Edits to a minibinder against a Xanthomonas DUF6572 domain-containing protein

The target is a DUF6572 domain-containing protein from Xanthomonas.

Target sequence: MVEEFDVIDAAGLSPDGRVGLMMFEHRDWSNPAQQLQDLHKKCQAYLSYAMDGEMARDNPQYAGRSVWIRLVAQVLPPSHVIPYLAQLKAALAKHQLEFQLAHYDPANESTGVNSLLVI

Starting binder sequence: MKELEKELKELAKKRAKNFEIARPFFGEDYEFSVKTRFYDPDDPKRYIDIEFSSKNGEVDLKIRYKNGDLDDLKKVLEKYKKEALDYIKELQ

Structure prediction before any mutation:
């Protein structure tokens, strides 16, 4: 979960040969300042993991691969949050890390369609 | 002992729902893992890792206690049991 700063929530190889790092936000954006602060800390930990050699030590098959980072939100972020996610995307891109936003709505149980959002 | 193990498994299942969320993004033939960590509130060097991993359609569950012994594990699990029960009440 995004509030668990010392954990890589999910990691794996994607079909395009990149390493995927995922984080999960289950909260409803009722406190967006806290959720965004937590997200910043989470992204700093993911950046350090990917760039400081820990990822390659944990999984040698990940070494030298490009990395994407995906935030999976269970509640769609409100429109006033999107500019902050775009700033985060731009900051991570300076380190060659592609930041992505996805929506997974468990109430709809639509598991066959990946819902990447433009940010 | 069986009651505590059952409750830890239920907590792990709730936190491991992220495995089912992640699976569509990696595809069945690709290797991925989902991890959750529970820190000892009295000693952050001690923690429990719960990891679900997938490889070639096989799913493994690993539970590891770092920097502790069995008696410490029992104490840590009793602490997390309370937190897990409080979280479940908030969902209902």
């Amino acid at each position: 979960m995004v509030e668990e700063f010392d954990v890589i929530d999910a990691a794996g190889l994607s079909p395009d040969g990149r390493v995927g790092l995922m984080m999960f936000e289950h909260r409803d954006w009722s406190n967006p300042a806290q959720q965004l602060q937590d997200l910043h800390k989470k992204c700093q930990a993911y950046l350090s993991y990917a760039m400081d050699g820990e990822m390659a030590r944990d999984n040698p098959q990940y070494a030298g691969r490009s990395v994407w980072i995906r935030l999976v939100a269970q509640v769609l972020p409100p429109s006033h949050v999107i500019p902050y996610l775009a700033q985060l995307k731009a900051a991570l891109a300076k380190h060659q890390l592609e930041f992505q936003l996805a929506h997974y709505d468990p109430a709809n149980e639509s598991t066959g369609v990946n819902s990447l959002l433009v940010i | 002992m069986k009651e505590l193990e059952k409750e830890l498994k239920e907590l792990a299942k709730k936190r491991a729902k992220n495995f089912e969320i992640a699976r569509p993004f990696f595809g069945e033939d690709y290797e991925f893992s989902v991890k959750t960590r529970f820190y000892d509130p009295d000693d952050p060097k001690r923690y429990i890792d719960i990891e679900f991993s997938s490889k070639n359609g096989e799913v493994d569950l690993k539970i590891r206690y770092k920097n502790g012994d069995l008696d410490d594990l029992k104490k840590v699990l009793e602490k997390y049991k309370k937190e897990a029960l409080d979280y479940i009440k908030e969902l209902q």

All structures and rankings here come from computation, and none reflects a measurement of binding.

The first candidate, F26M+Y30R+E31Y, ranks lower than the starting design, which remains the template. In the template, the binder's helical F26 rests against target G12, G20, M22 and W68, loop residue Y30 lies on target P15, and strand residue E31 hydrogen-bonds to target Q61. The candidate has no reliably predicted binding pose, so its new contacts are unknown.

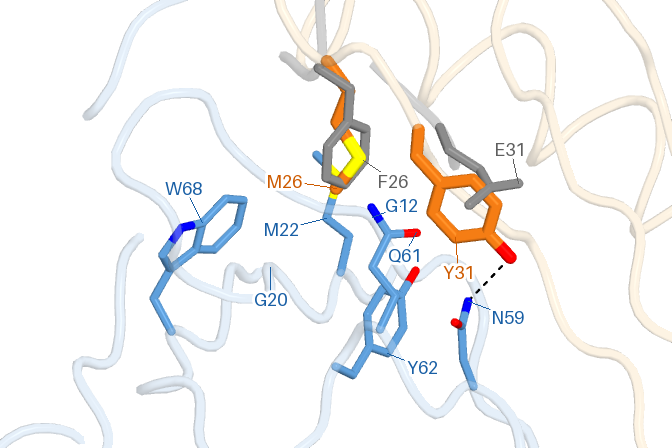
F26M and E31Y near target G12, M22, Q61 and W68, with old side chains gray, new ones orange and target residues blue. Throughout, dashed lines are the polar contacts of just the one model drawn; only those that persist from model to model count as bonds in the text.

P24A+E31D+R37Y also ranks lower, and its placement is uncertain. Binder P24 has no steady target contact to lose, whereas R37, on the first strand, lies against target V7. Aspartate keeps the charge of binder E31 but may be too short to reach target Q61.

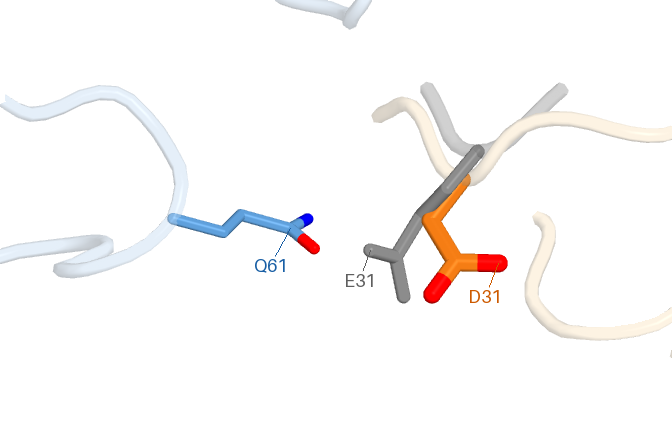
E31D beside target Q61.

With N18M+E31P+R37Y+Y39F, the ranking is again lower and no dependable pose emerges. Binder E31 pairs its backbone with target L13, and proline, lacking an amide hydrogen, suits such strand pairing poorly. The edits also replace binder N18, which touches target F24, and remove the Y39 hydroxyl, a likely source of that residue's hydrogen bond to target D6.

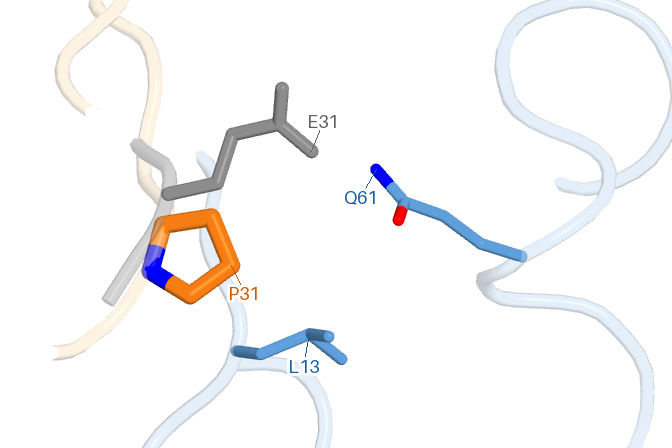
E31P with target L13 and Q61.

N18Y+Y30L+R37W ranks below the template. The original binder residues meet target F24, P15 and V7, respectively. Larger rings at positions 18 and 37 could crowd the interface, but the model cannot place this candidate well enough to tell.

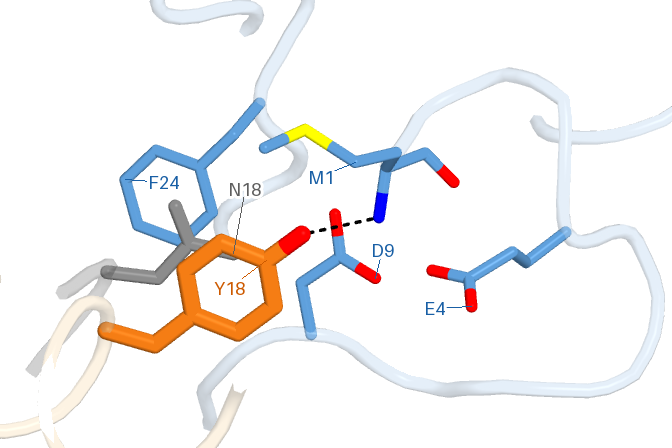
N18Y near target M1, E4, D9 and F24.

A lower rank follows F26T+V34Y+K35G, which also lacks a credible pose. Threonine offers much less surface than binder F26 to the patch around target M22. Glycine may loosen the binder strand where K35 pairs with target D9, while V34 only grazes the target to begin with.

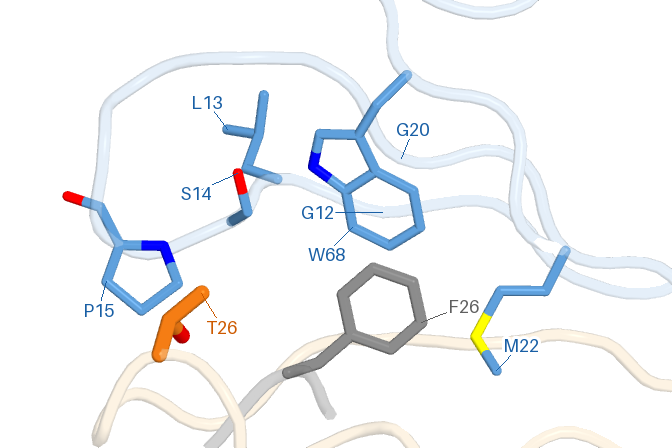
F26T, overlaid on the earlier design's pose, with target G12, G20, M22 and W68.

N18T+I21F+F25N+S33Y ranks lower, with its binding mode unresolved. On the template's first helix, I21 contacts target F24 and Y104, and F25 contacts target M22, R70 and N114. A small, polar asparagine plausibly covers that surface less well, although any of the edits could contribute.

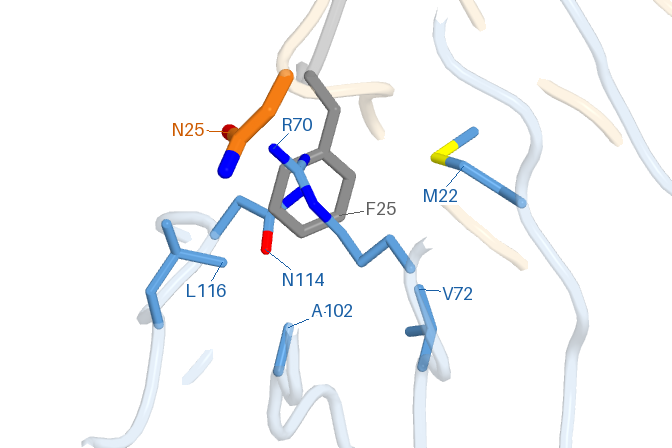
F25N among target M22, R70, V72 and N114.

The candidate R15G+F26M+E31F+R37H likewise ranks lower and finds no convincing pose. It removes the side chains behind binder R15's salt bridge to target E4 and binder E31's hydrogen bond to target Q61, and it again replaces the F26 ring. Glycine may also weaken the helix.

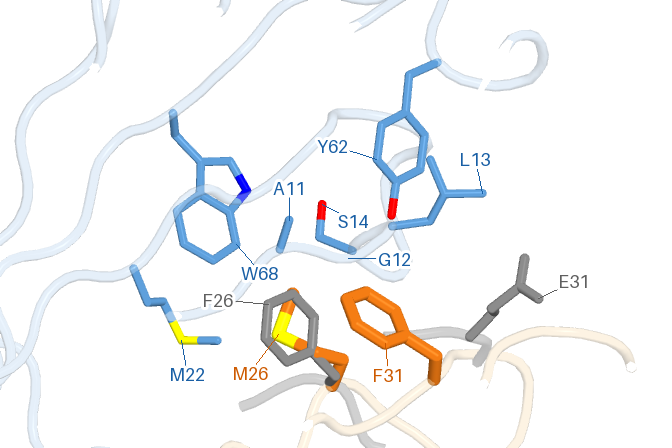
F26M and E31F near target G12, L13, M22, Y62 and W68.

S33T alone ranks higher and becomes the template. Binder T33 keeps the backbone hydrogen bond that serine makes with target A11, and binder K17 gains contact with target Y104. The unchanged local bond does not explain the gain, but β-branched threonine favors strands and may steady the pairing.

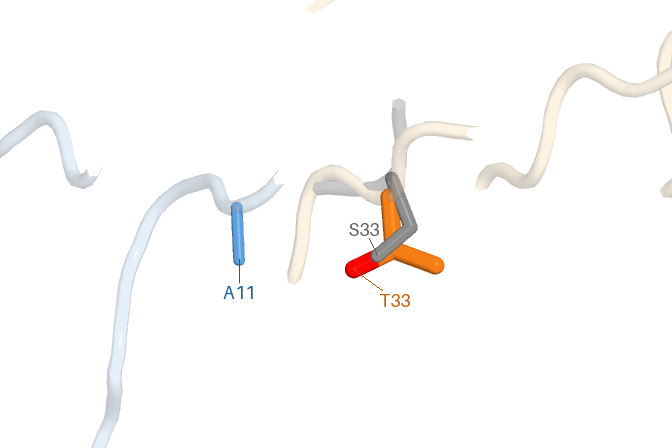
S33T opposite target A11.

R15F+P24D+D86K ranks higher still, and all three edits are carried forward. Binder R15, which by now leans on target M1, gives way to a phenylalanine with no steady target contact. Positions 24 and 86 have none before or after. Elsewhere, binder K14 and K17 gain contact with target H26, and binder I21 with target V72. The benefit therefore seems indirect, perhaps a resettling of the first helix.

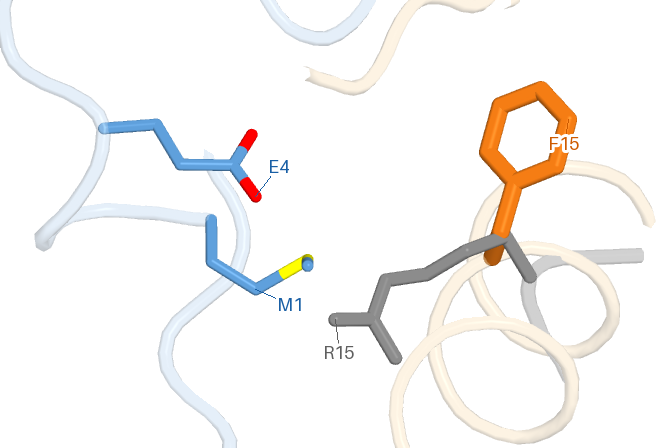
R15F near target M1 and E4.

Against this template, N18L+K35Q+R37K ranks far lower, without a trustworthy pose. Binder N18 touches target F24 and hydrogen-bonds to H26, a bond that a leucine side chain cannot make. Binder K35 and R37 both lie on target V7, and R37 also forms a salt bridge with target D6 and a backbone hydrogen bond to E4. Lysine retains the charge at position 37 but may not reproduce arginine's geometry.

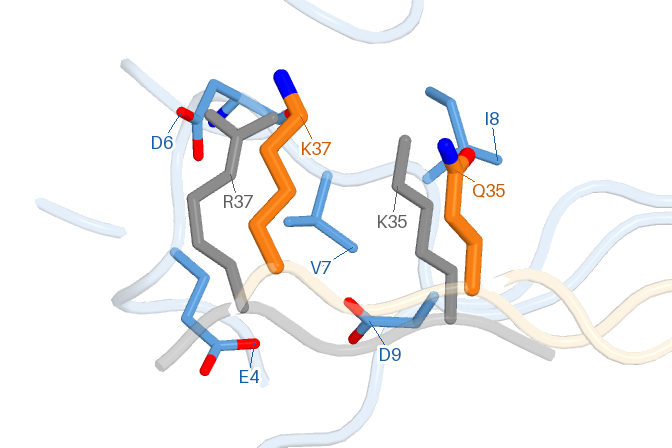
R37K and K35Q along target E4, D6, V7, I8 and D9.

K14E+N18H+T36N ranks lower. Binder K14 contacts target M1 and H26, whereas glutamate only brushes M1. Binder H18 keeps target F24 and adds M1 but loses the hydrogen bond to H26, and binder N36 loses threonine's bond to target E4. Binder K17 and R37 also give up their contact with H26 and their bond to E4, respectively, while binder F25 trades target V113 for N114. Weaker anchoring at H26 and E4 is a plausible cause.

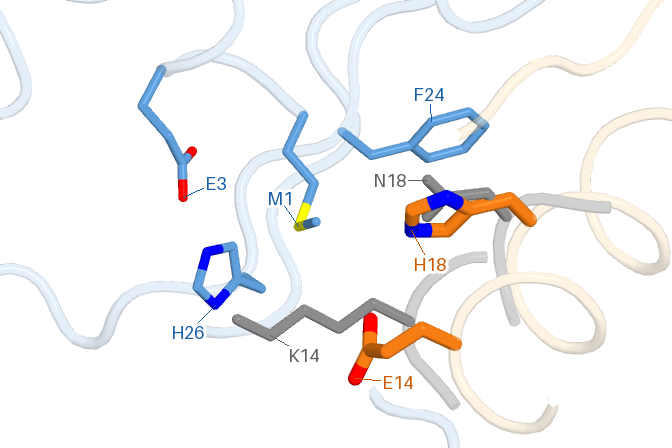
N18H and K14E near target M1, E3, F24 and H26.

For I21M+F26E+Y30F+R37Q, the rank is far lower and the pose indeterminate. Binder I21 fits against target F24, V72 and Y104, while Y30 now scarcely reaches the target. Glutamate at binder position 26 would bring a charge to the largely nonpolar patch around target G12, M22 and W68, which is probably costly. Glutamine at position 37 cannot keep the salt bridge to target D6.

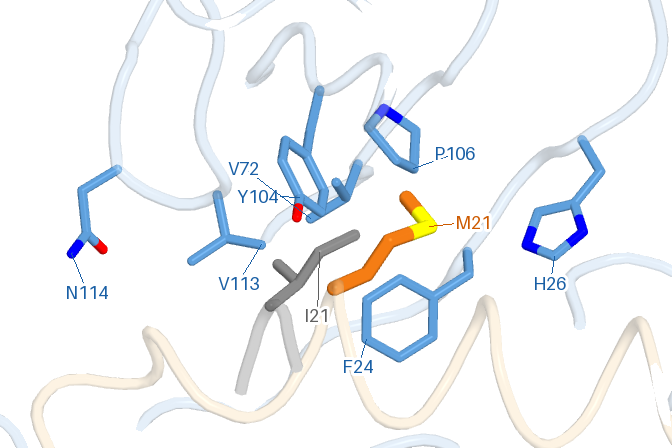
I21M near target F24, V72, Y104 and P106.

K17V+A22E+F25L+Y39F falls far lower in rank than the template, with no settled pose. Valine lacks the reach and polar tip of binder K17, which touches target H26 and hydrogen-bonds to Q74. Binder A22 sits just off target A10 and M22, where glutamate may be hard to accommodate. The edits also alter binder F25, which spans target P15, M22, R70 and their neighbors, and Y39, now only marginally in touch with target D6.

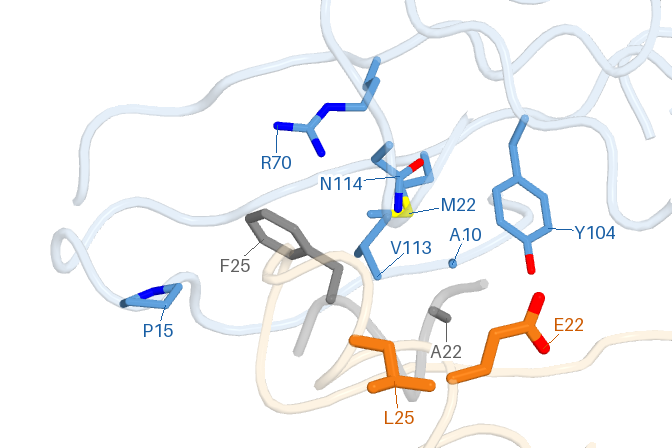
F25L and A22E, overlaid on the earlier design's pose, with target A10, P15, M22, R70 and Y104.

The single edit F26A ranks lower. The binder's phenylalanine covers target A11 through S14, G20, M22 and W68, whereas alanine makes no steady contact, and neighboring binder F25 loses target R70. This candidate isolates the value of the ring. Target G12 and G20 have no side chains, so they probably leave a hollow that phenylalanine fills and a methyl group cannot.

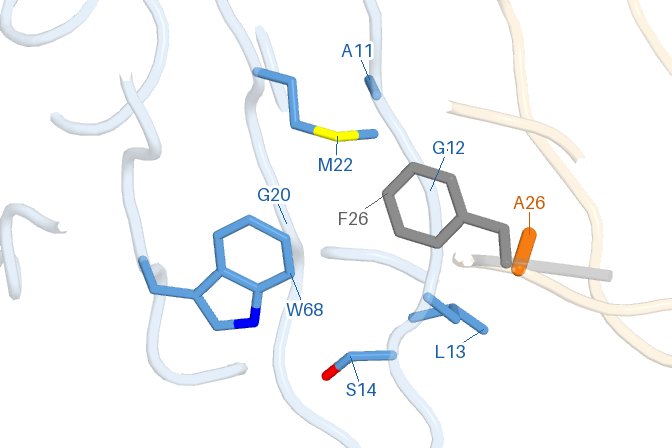
F26A facing target G12, G20, M22 and W68.

K14E+F26Y+F32Y ranks far lower. Binder Y26 keeps target A11, G12 and M22 and hydrogen-bonds to the G20 backbone, but it loses L13, S14 and W68. Binder F25 loses target S14, P15 and W68 as well. Binder E14 hydrogen-bonds to target H26 and leaves M1, and position 32 stays at the fringe of target A11 and G12. The new hydroxyl at position 26 may displace the packing around it, at a cost that the added hydrogen bonds do not repay.

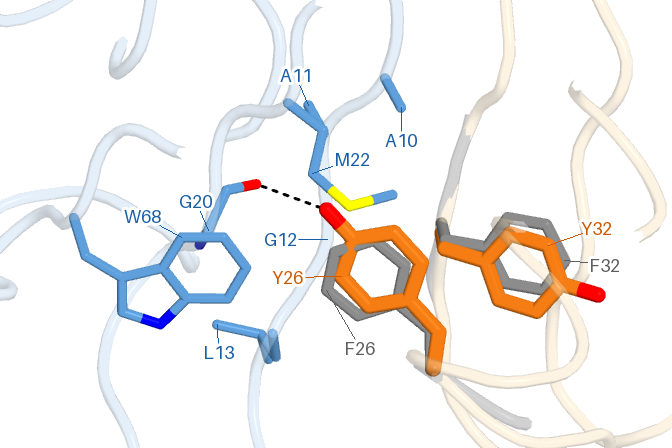
F26Y and F32Y with target A11, G12, G20, M22 and W68.

E20I+D24A+F25M+Y30A ranks higher and replaces the template. Binder I20 reaches target P106, where glutamate has no steady contact. Binder M25 keeps target M22, R70 and V113 while exchanging S14, P15 and W68 for V72 and Y104. Binder A24 lightly touches target Y104 and V113, and position 30 remains peripheral. In addition, binder K17 gains a salt bridge to target D105 and I21 reaches P106, although F26 loses S14. Together the edits appear to seat a less acidic, more hydrophobic helix face against target Y104 and P106, but none is tested alone.

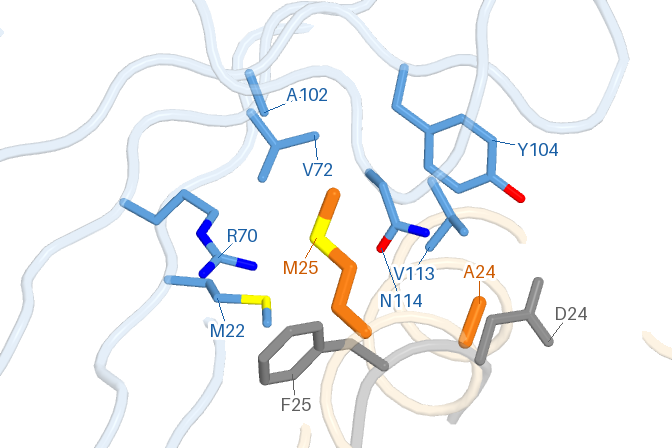
F25M and D24A with target M22, R70, V72, Y104 and V113.

This candidate is the best overall. It ranks far higher than the starting design, has a confidently predicted interface, and differs from the start by R15F+E20I+P24A+F25M+Y30A+S33T+D86K.

Final binder sequence: MKELEKELKELAKKFAKNFIIARAMFGEDAEFTVKTRFYDPDDPKRYIDIEFSSKNGEVDLKIRYKNGDLDDLKKVLEKYKKEALKYIKELQ

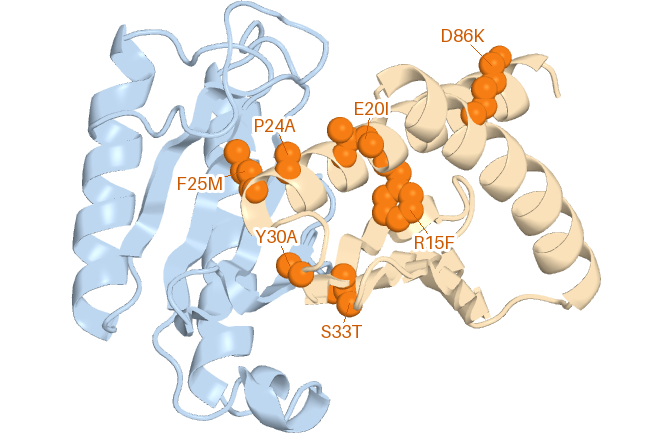
The final complex, with the target pale blue, the binder pale orange and side chains that differ from the start shown as orange spheres.

The predictions favor a binder that pairs a strand with the target and lays a helix across the adjoining surface. Binder E31, T33 and K35 make backbone hydrogen bonds with target L13, A11 and D9, and threonine is preferred to serine at position 33. The best design also keeps binder E31 bonded to target Q61, and T36 and R37 bonded to target E4, with K35 and R37 against V7.

On the binder helix, the clearest preference is for phenylalanine at position 26, over target G12, G20, M22 and W68. Hydrophobic I20, I21 and M25 cover target F24, V72, Y104 and P106, while the binder's K14, K17 and N18 supply polar side chains near target H26 and D105. The predictions disfavor alanine at position 26, and every candidate with another replacement there, including charged or hydroxyl-bearing ones, also ranks lower. So does every candidate that changes binder N18, E31 or R37, although those edits always come with others, which makes them grounds for caution rather than proof.